Side-chain swaps in a nanobody directed at a Ras association domain-containing protein

The surface covered by this nanobody lies largely on the strands of its target, a Ras association domain-containing protein from Obtectomera. It combines exposed aromatic and aliphatic side chains with charged groups and accessible backbone. All structures and changes in binding described here are computed, and none has been measured.

Target sequence: MIVRVWCESGAGWAPTHVPVTPHTSCRDVLDCCREPGDEPCLLFSVHPTHGVHVLRDTELPLEVASALGPEVQFVLKYIDGEYK

Starting nanobody: EVQLVESGGGLVQPGGSLRLSCAASRFSPNVQLMYWVRQAPGKGLEWVSEIQVKGGGTKYPDSVKGRFTISRDNAKNTLYLQMNSLRPEDTAVYYCAALEVPNLRVPKEGIKFYRGQGTLVTVSS

Here is the predicted structure of the unmutated complex.
């Protein structure tokens, strides 16, 4: 199973495709997306009708996707630095 | 562009209370979420509260649940964080933040993150 995470880079937003199981946590997804020694970051869910939420480390991306449906998108943002 | 300015930090004894304020200007109707994060000395950023701009729904991590309360005053365009039963581990720079999403179906097009300069909270005897 693959979840797509939109990540900000110097060139704009680009997708990272993260392989997940039903037991994969949002912490695991964050760790997969960020580089060693990277700045702190947050994972957000974005949905047209359910809005935007910070995802907690213990939440499960496949459960979030099942609950919100196929229109949910995941966004990662590094909070410490300014990315231009 | 949204501007955020935090205030209300300071020195307080353990068990004490503080209320942080975040004055927002140039607020966009596309701001979907406002939140507080903190950074303790030598540590990464920790999310501590969020509020939905529409509907006012709030969420907290277990580390602060029951002690911290986020709220908004829409008339003053101000976000608050009421912090009670403060502990030395709550010592950090607290940042107010906002997330603008013009199109929730295509967030990569126009999503913007805003953060203030921070306000220092020190909890010490």
């Amino acid at each position: 199973m693959i979840v797509r995470v939109w990540c900000e880079s110097g060139a704009g937003w680009a997708p990272t495709h993260v392989p997940v199981t039903p037991h994969t946590s949002c912490r695991d997804v964050l760790d997969c997306c960020r580089e060693p020694g990277d700045e702190p970051c947050l994972l957000f869910s974005v949905h047209p009708t359910h809005g935007v939420h910070v995802l907690r480390d213990t939440e499960l991306p496949l459960e979030v996707a099942s609950a919100l449906g196929p229109e949910v998108q995941f966004v990662l943002k590094y909070i410490d630095g300014e990315y231009k | 562009e949204v501007q955020l300015v935090e205030s209300g930090g300071g020195l307080v004894q353990p068990g004490g209370s503080l209320r942080l304020s975040c004055a927002a200007s140039r607020f966009s109707p596309n701001v979907q979420l406002m939140y507080w994060v903190r950074q303790a000395p030598g540590k990464g950023l920790e999310w501590v509260s969020e509020i939905q701009v529409k509907g006012g729904g709030t969420k907290y991590p277990d580390s602060v649940k029951g002690r911290f309360t986020i709220s908004r005053d829409n008339a003053k365009n101000t976000l608050y964080l009421q912090m009670n039963s403060l502990r030395p581990e709550d010592t950090a720079v607290y940042y107010c933040a906002a997330l603008e999403v013009p199109n929730l179906r295509v967030p990569k097009e126009g999503i913007k993150f805003y953060r203030g300069q921070g306000t220092l909270v020190t909890v010490s005897s």

Residues are numbered sequentially along each chain, without an antibody numbering scheme. Every swap is in the binder, and each mutant is compared with the template, the best design up to that point.

Lys108→Pro changes a CDR3 residue that rests against target Trp6 and Trp13. In the prediction, this mutant looks like an improvement, and it becomes the template. Proline touches both tryptophans, while binder Lys59 gains a salt bridge to target Glu59 and binder Ile111 reaches target Lys77. A compact, uncharged ring probably suits the aromatic surface and may also stiffen the loop.

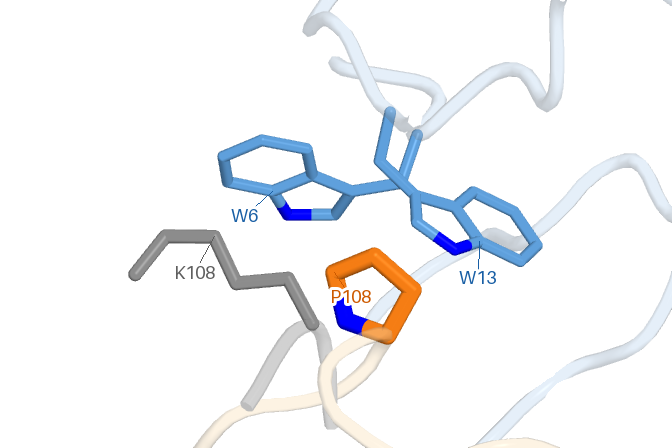
Lys108→Pro beside target Trp6 and Trp13, with the old side chain gray, the new one orange and target residues blue. Throughout, dashed lines are the polar contacts of just the one model drawn; the text counts only contacts that most of the models share.

Leu33→Asp replaces a CDR1 side chain lying on target Phe44 and Val52. Against the template, it likely loses on binding by a wide margin. Aspartate only grazes Val52, the pose shifts, and binder Glu50 and Gln52 lose their hydrogen bonds to the target backbone. A carboxylate is presumably too costly to strip of water on this nonpolar patch.

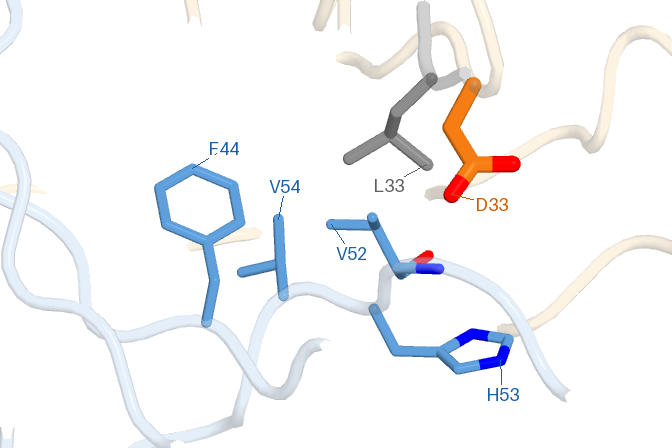
Leu33→Asp with target Phe44, Val52, His53 and Val54.

Leu99→Arg alters a CDR3 residue that also contacts target Phe44. This variant is predicted to be a far weaker binder than the template. The complex cannot be modelled reliably, so no new contacts can be assigned, but a long, charged side chain plausibly fits poorly where leucine meets the aromatic ring.

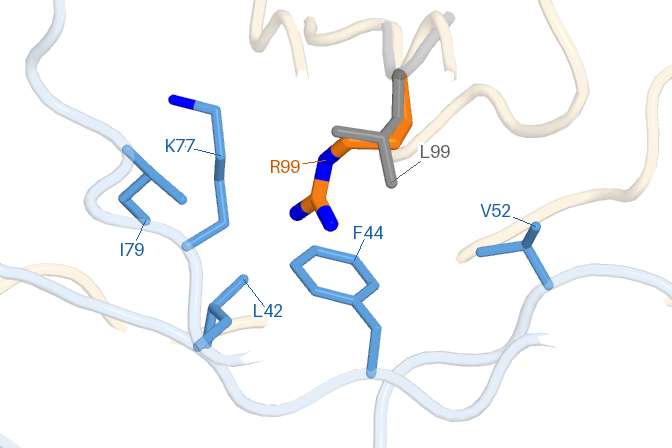
Leu99→Arg laid onto the template's pose, with target Leu42, Phe44, Val52, Lys77 and Ile79.

Phe113→Gln exchanges a CDR3 ring that leans on target Ile79. With this swap, the template is expected to be matched as a binder, and it stays in place. Glutamine touches target Lys77 and Ile79, suggesting that the ring is dispensable. Elsewhere, binder Arg105 loses its contacts with target Pro48, Glu71 and Gln73, while binder Leu104 and Val106 gain others.

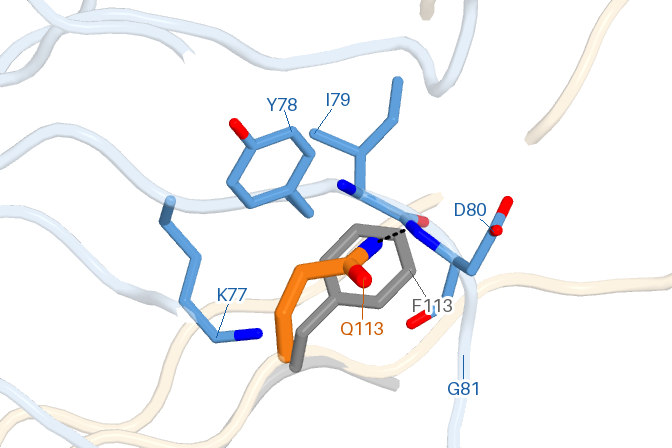
Phe113→Gln alongside the target segment from Lys77 to Gly81.

Leu99→Asp puts a short acidic residue in place of the leucine on target Phe44. Once it is made, the modelled interaction is severely undermined. No dependable binding geometry emerges. Since both charges fare badly here, the likely requirement is a nonpolar side chain.

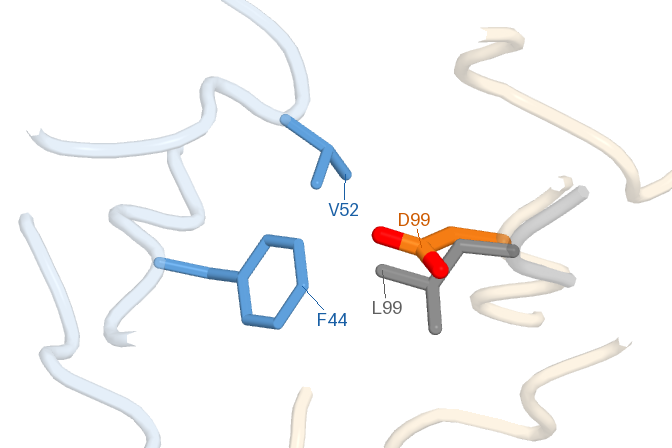
Leu99→Asp with target Phe44 and Val52.

Val101→Leu lengthens a CDR3 side chain in contact with target Val52. For this mutant, predicted binding is lower. Leucine lies against target Val46 instead, and binder Arg105 again loses its partners. Both side chains are hydrophobic, so size or branching probably accounts for the difference.

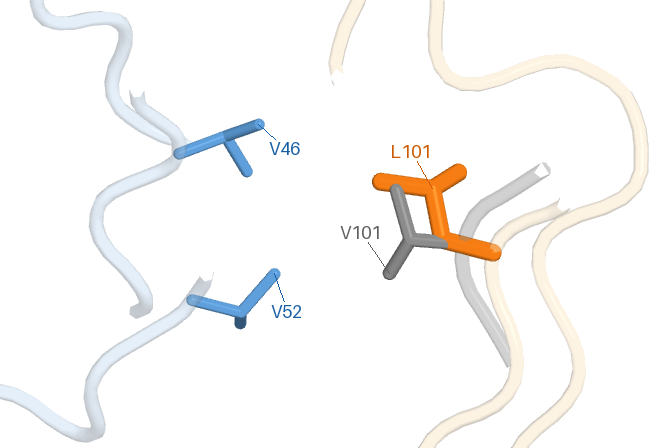
Val101→Leu with target Val46 and Val52.

Gln32→Tyr introduces a ring at a CDR1 position that touches target Val52. The mutant looks like a large step backward in computed binding. Tyrosine still meets Val52, but neighbouring binder Leu33 comes off target Phe44, and CDR3 contacts rearrange. The bulky ring may disturb how CDR1 sits on the hydrophobic patch.

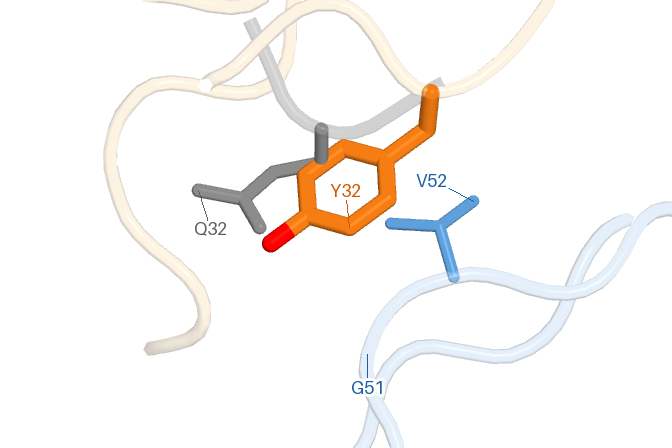
Gln32→Tyr beside target Gly51 and Val52.

Lys112→Gly removes a CDR3 side chain that has no persistent contact with the target. The swap is predicted to lose to the template on binding. Glycine makes no lasting contact either, yet binder Arg105 disengages and binder Val106 and Pro107 now meet target Trp6. The effect appears indirect, perhaps arising from a more flexible loop backbone.

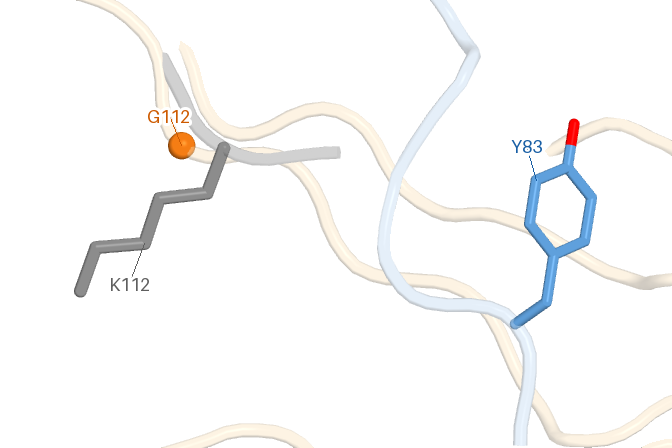
Lys112→Gly with target Tyr83.

Leu33→Phe enlarges the CDR1 residue on target Phe44 and Val52 while keeping it nonpolar. Set against the template, this variant is a weaker binder in the model. Phenylalanine retains only Val52, the pose moves, and binder Glu50 loses its hydrogen bond to target His53. Taken with the aspartate mutant, this suggests that the site selects for leucine's shape as well as its hydrophobicity.

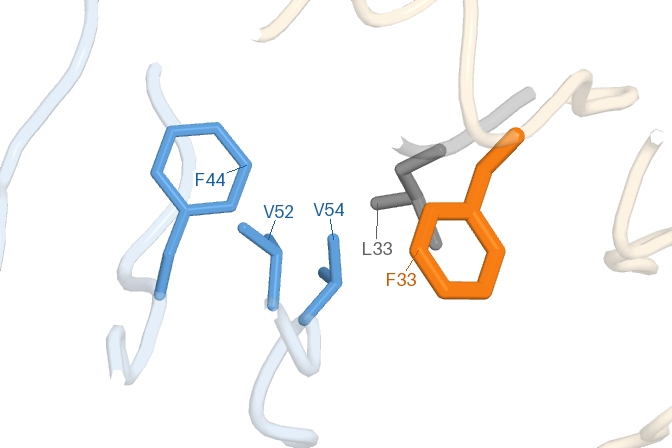
Leu33→Phe with target Phe44, Val52 and Val54.

Val106→Asn places an amide at a CDR3 position with no stable target contact in the template. With this swap, the template is expected to be outperformed, and Asn106 is carried forward alongside Pro108. Asparagine merely brushes target Trp6 and Gln73, which hardly explains the gain. A polar residue may better suit the exposure or backbone shape of this part of the loop.

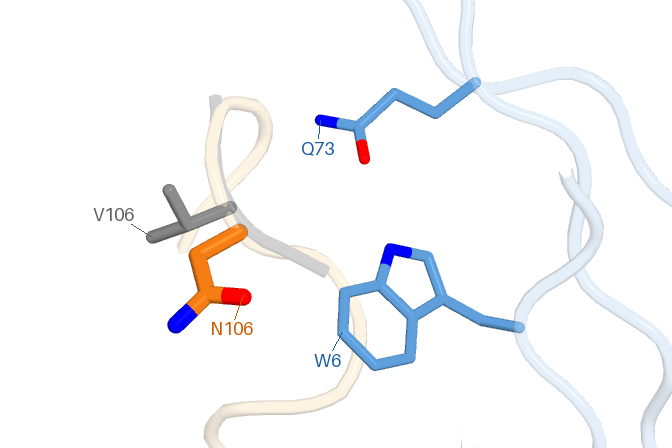
Val106→Asn with target Trp6 and Gln73.

Ile111→Pro changes a CDR3 residue seated on target Trp13. Once it is made, the predicted interaction is greatly weakened. Proline still touches Trp13, and binder Lys65 comes close to the like-charged target Arg56. These contacts do not account for so large a loss; proline may impose an unsuitable backbone conformation here.

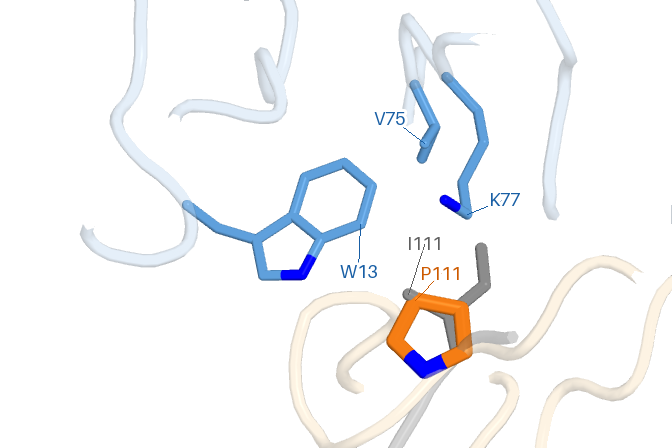
Ile111→Pro with target Trp13, Val75 and Lys77.

Pro108→Tyr sets an aromatic residue where proline meets target Trp6 and Trp13. Computed binding is lower for this mutant. Tyrosine contacts both tryptophans, as lysine and proline do, so the advantage of proline probably lies in its compact shape or its restraint of the backbone.

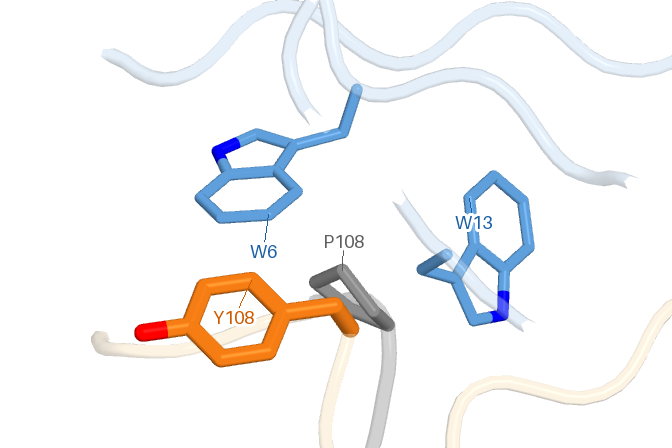
Pro108→Tyr beside target Trp6 and Trp13.

Pro107→Gln replaces the adjacent CDR3 proline, which nestles among target Val46, Gln73 and Val75. As modelled, the mutant looks like a major setback. Glutamine leaves those partners and lies against target Trp6. The proline ring seems to provide a nonpolar fit that a flexible, polar side chain cannot reproduce.

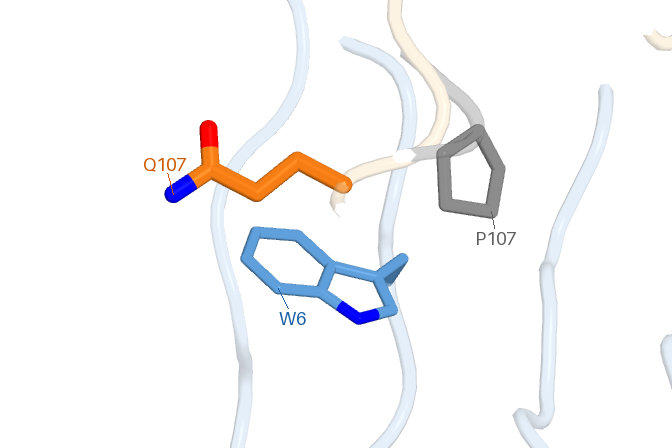
Pro107→Gln with target Trp6, the template being laid onto the mutant's pose.

Arg105→Tyr alters a CDR3 residue that touches target Pro48, forms a salt bridge with target Glu71 and makes a backbone hydrogen bond to target Gln73. It likely ties with the template on binding, and arginine is retained. Tyrosine keeps the Pro48 contact and the hydrogen bond without the salt bridge, implying that the charge pair adds little or that the ring compensates for it.

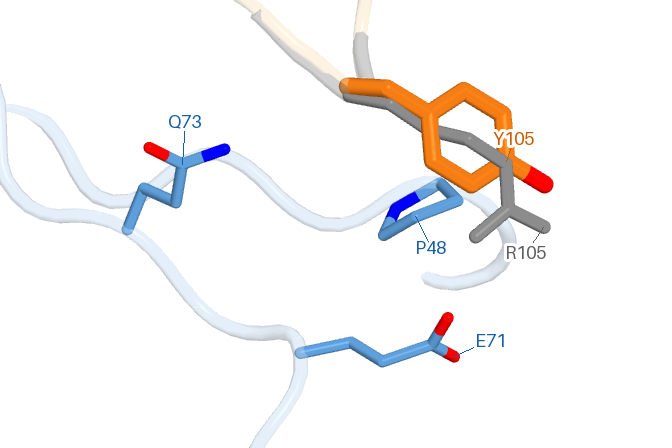
Arg105→Tyr with target Pro48, Glu71 and Gln73.

Phe113→Ser shortens the CDR3 side chain that, in the current template, lies on target Lys77 and Ile79. This variant is predicted to be a stronger binder and becomes the template. Serine stays against Lys77 and hydrogen-bonds both to it and to the backbone of target Tyr78. Either these bonds or the reduced bulk could favor it at this partly polar site.

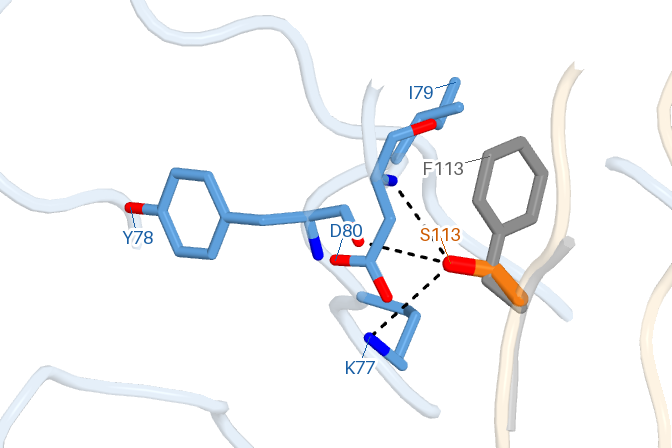
Phe113→Ser with target Lys77, Tyr78, Ile79 and Asp80.

Ser113→Asp puts a carboxylate in place of the hydroxyl bonded to target Lys77 and Tyr78. The template is expected to be equalled as a binder, and serine stays. Aspartate touches target Lys77 and Ile79, with neither the hydrogen bonds nor a salt bridge to the lysine. Serine's particular bonds therefore appear inessential.

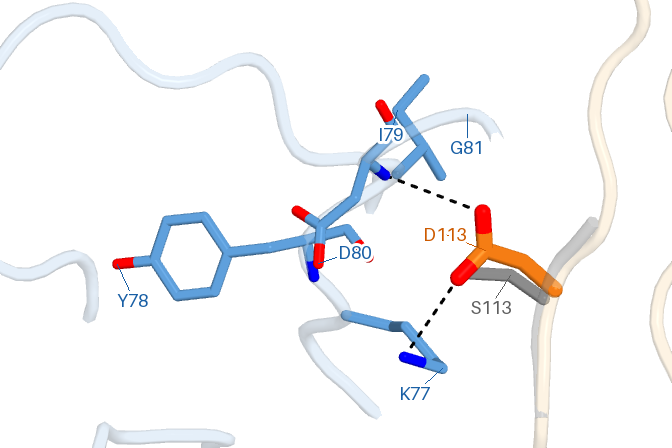
Ser113→Asp alongside the target segment from Lys77 to Gly81.

Ser113→Gly removes the same side chain from its place against target Lys77 and Tyr78. Once it is made, the predicted interaction is about preserved, and the template is unchanged. Glycine scarcely reaches Lys77, which binder Leu99 now contacts. With serine, aspartate and glycine comparable, and glutamine level with phenylalanine in an earlier template, small size is the likeliest shared advantage.

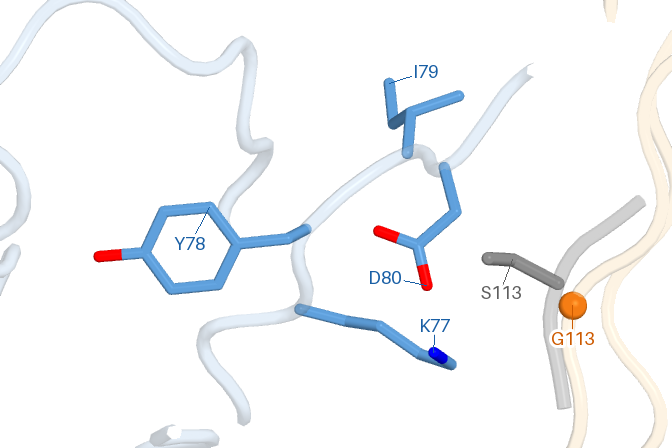
Ser113→Gly with target Lys77, Tyr78, Ile79 and Asp80.

The best design of the series is Lys108→Pro + Val106→Asn + Phe113→Ser. It ranks far above the starting nanobody in predicted binding, and its interface is modelled with confidence.

Final nanobody: EVQLVESGGGLVQPGGSLRLSCAASRFSPNVQLMYWVRQAPGKGLEWVSEIQVKGGGTKYPDSVKGRFTISRDNAKNTLYLQMNSLRPEDTAVYYCAALEVPNLRNPPEGIKSYRGQGTLVTVSS

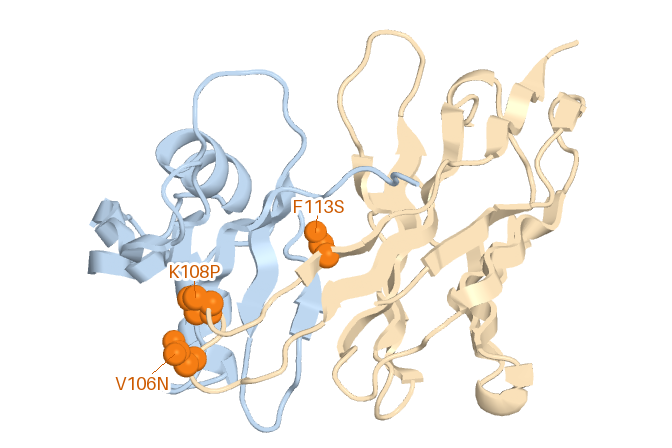
The final complex, with the target pale blue, the binder pale orange and side chains that differ from the start as orange spheres.

The predictions favor a binder that covers target Phe44 and Val52 with closely sized aliphatic side chains: leucine at binder positions 33 and 99 and valine at 101, with glutamine preferred to tyrosine at 32. In CDR3, they favor Pro107 on target Val46, Gln73 and Val75, Pro108 on target Trp6 and Trp13, and Ile111 on target Trp13. Asparagine is preferred to valine at binder position 106, a small residue suits 113, and 105 accepts arginine or tyrosine. Binder Glu50 and Gln52 hydrogen-bond to the target strand from Val52 to Val54, and binder Tyr35, Leu45 and Trp47 add packing, although none of these is varied here. The predictions disfavor charge on the hydrophobic patch, added bulk at binder positions 32, 33 and 101, and swaps likely to disturb the shape of CDR3, namely losing proline at 107 or 108, introducing it at 111, or placing glycine at 112.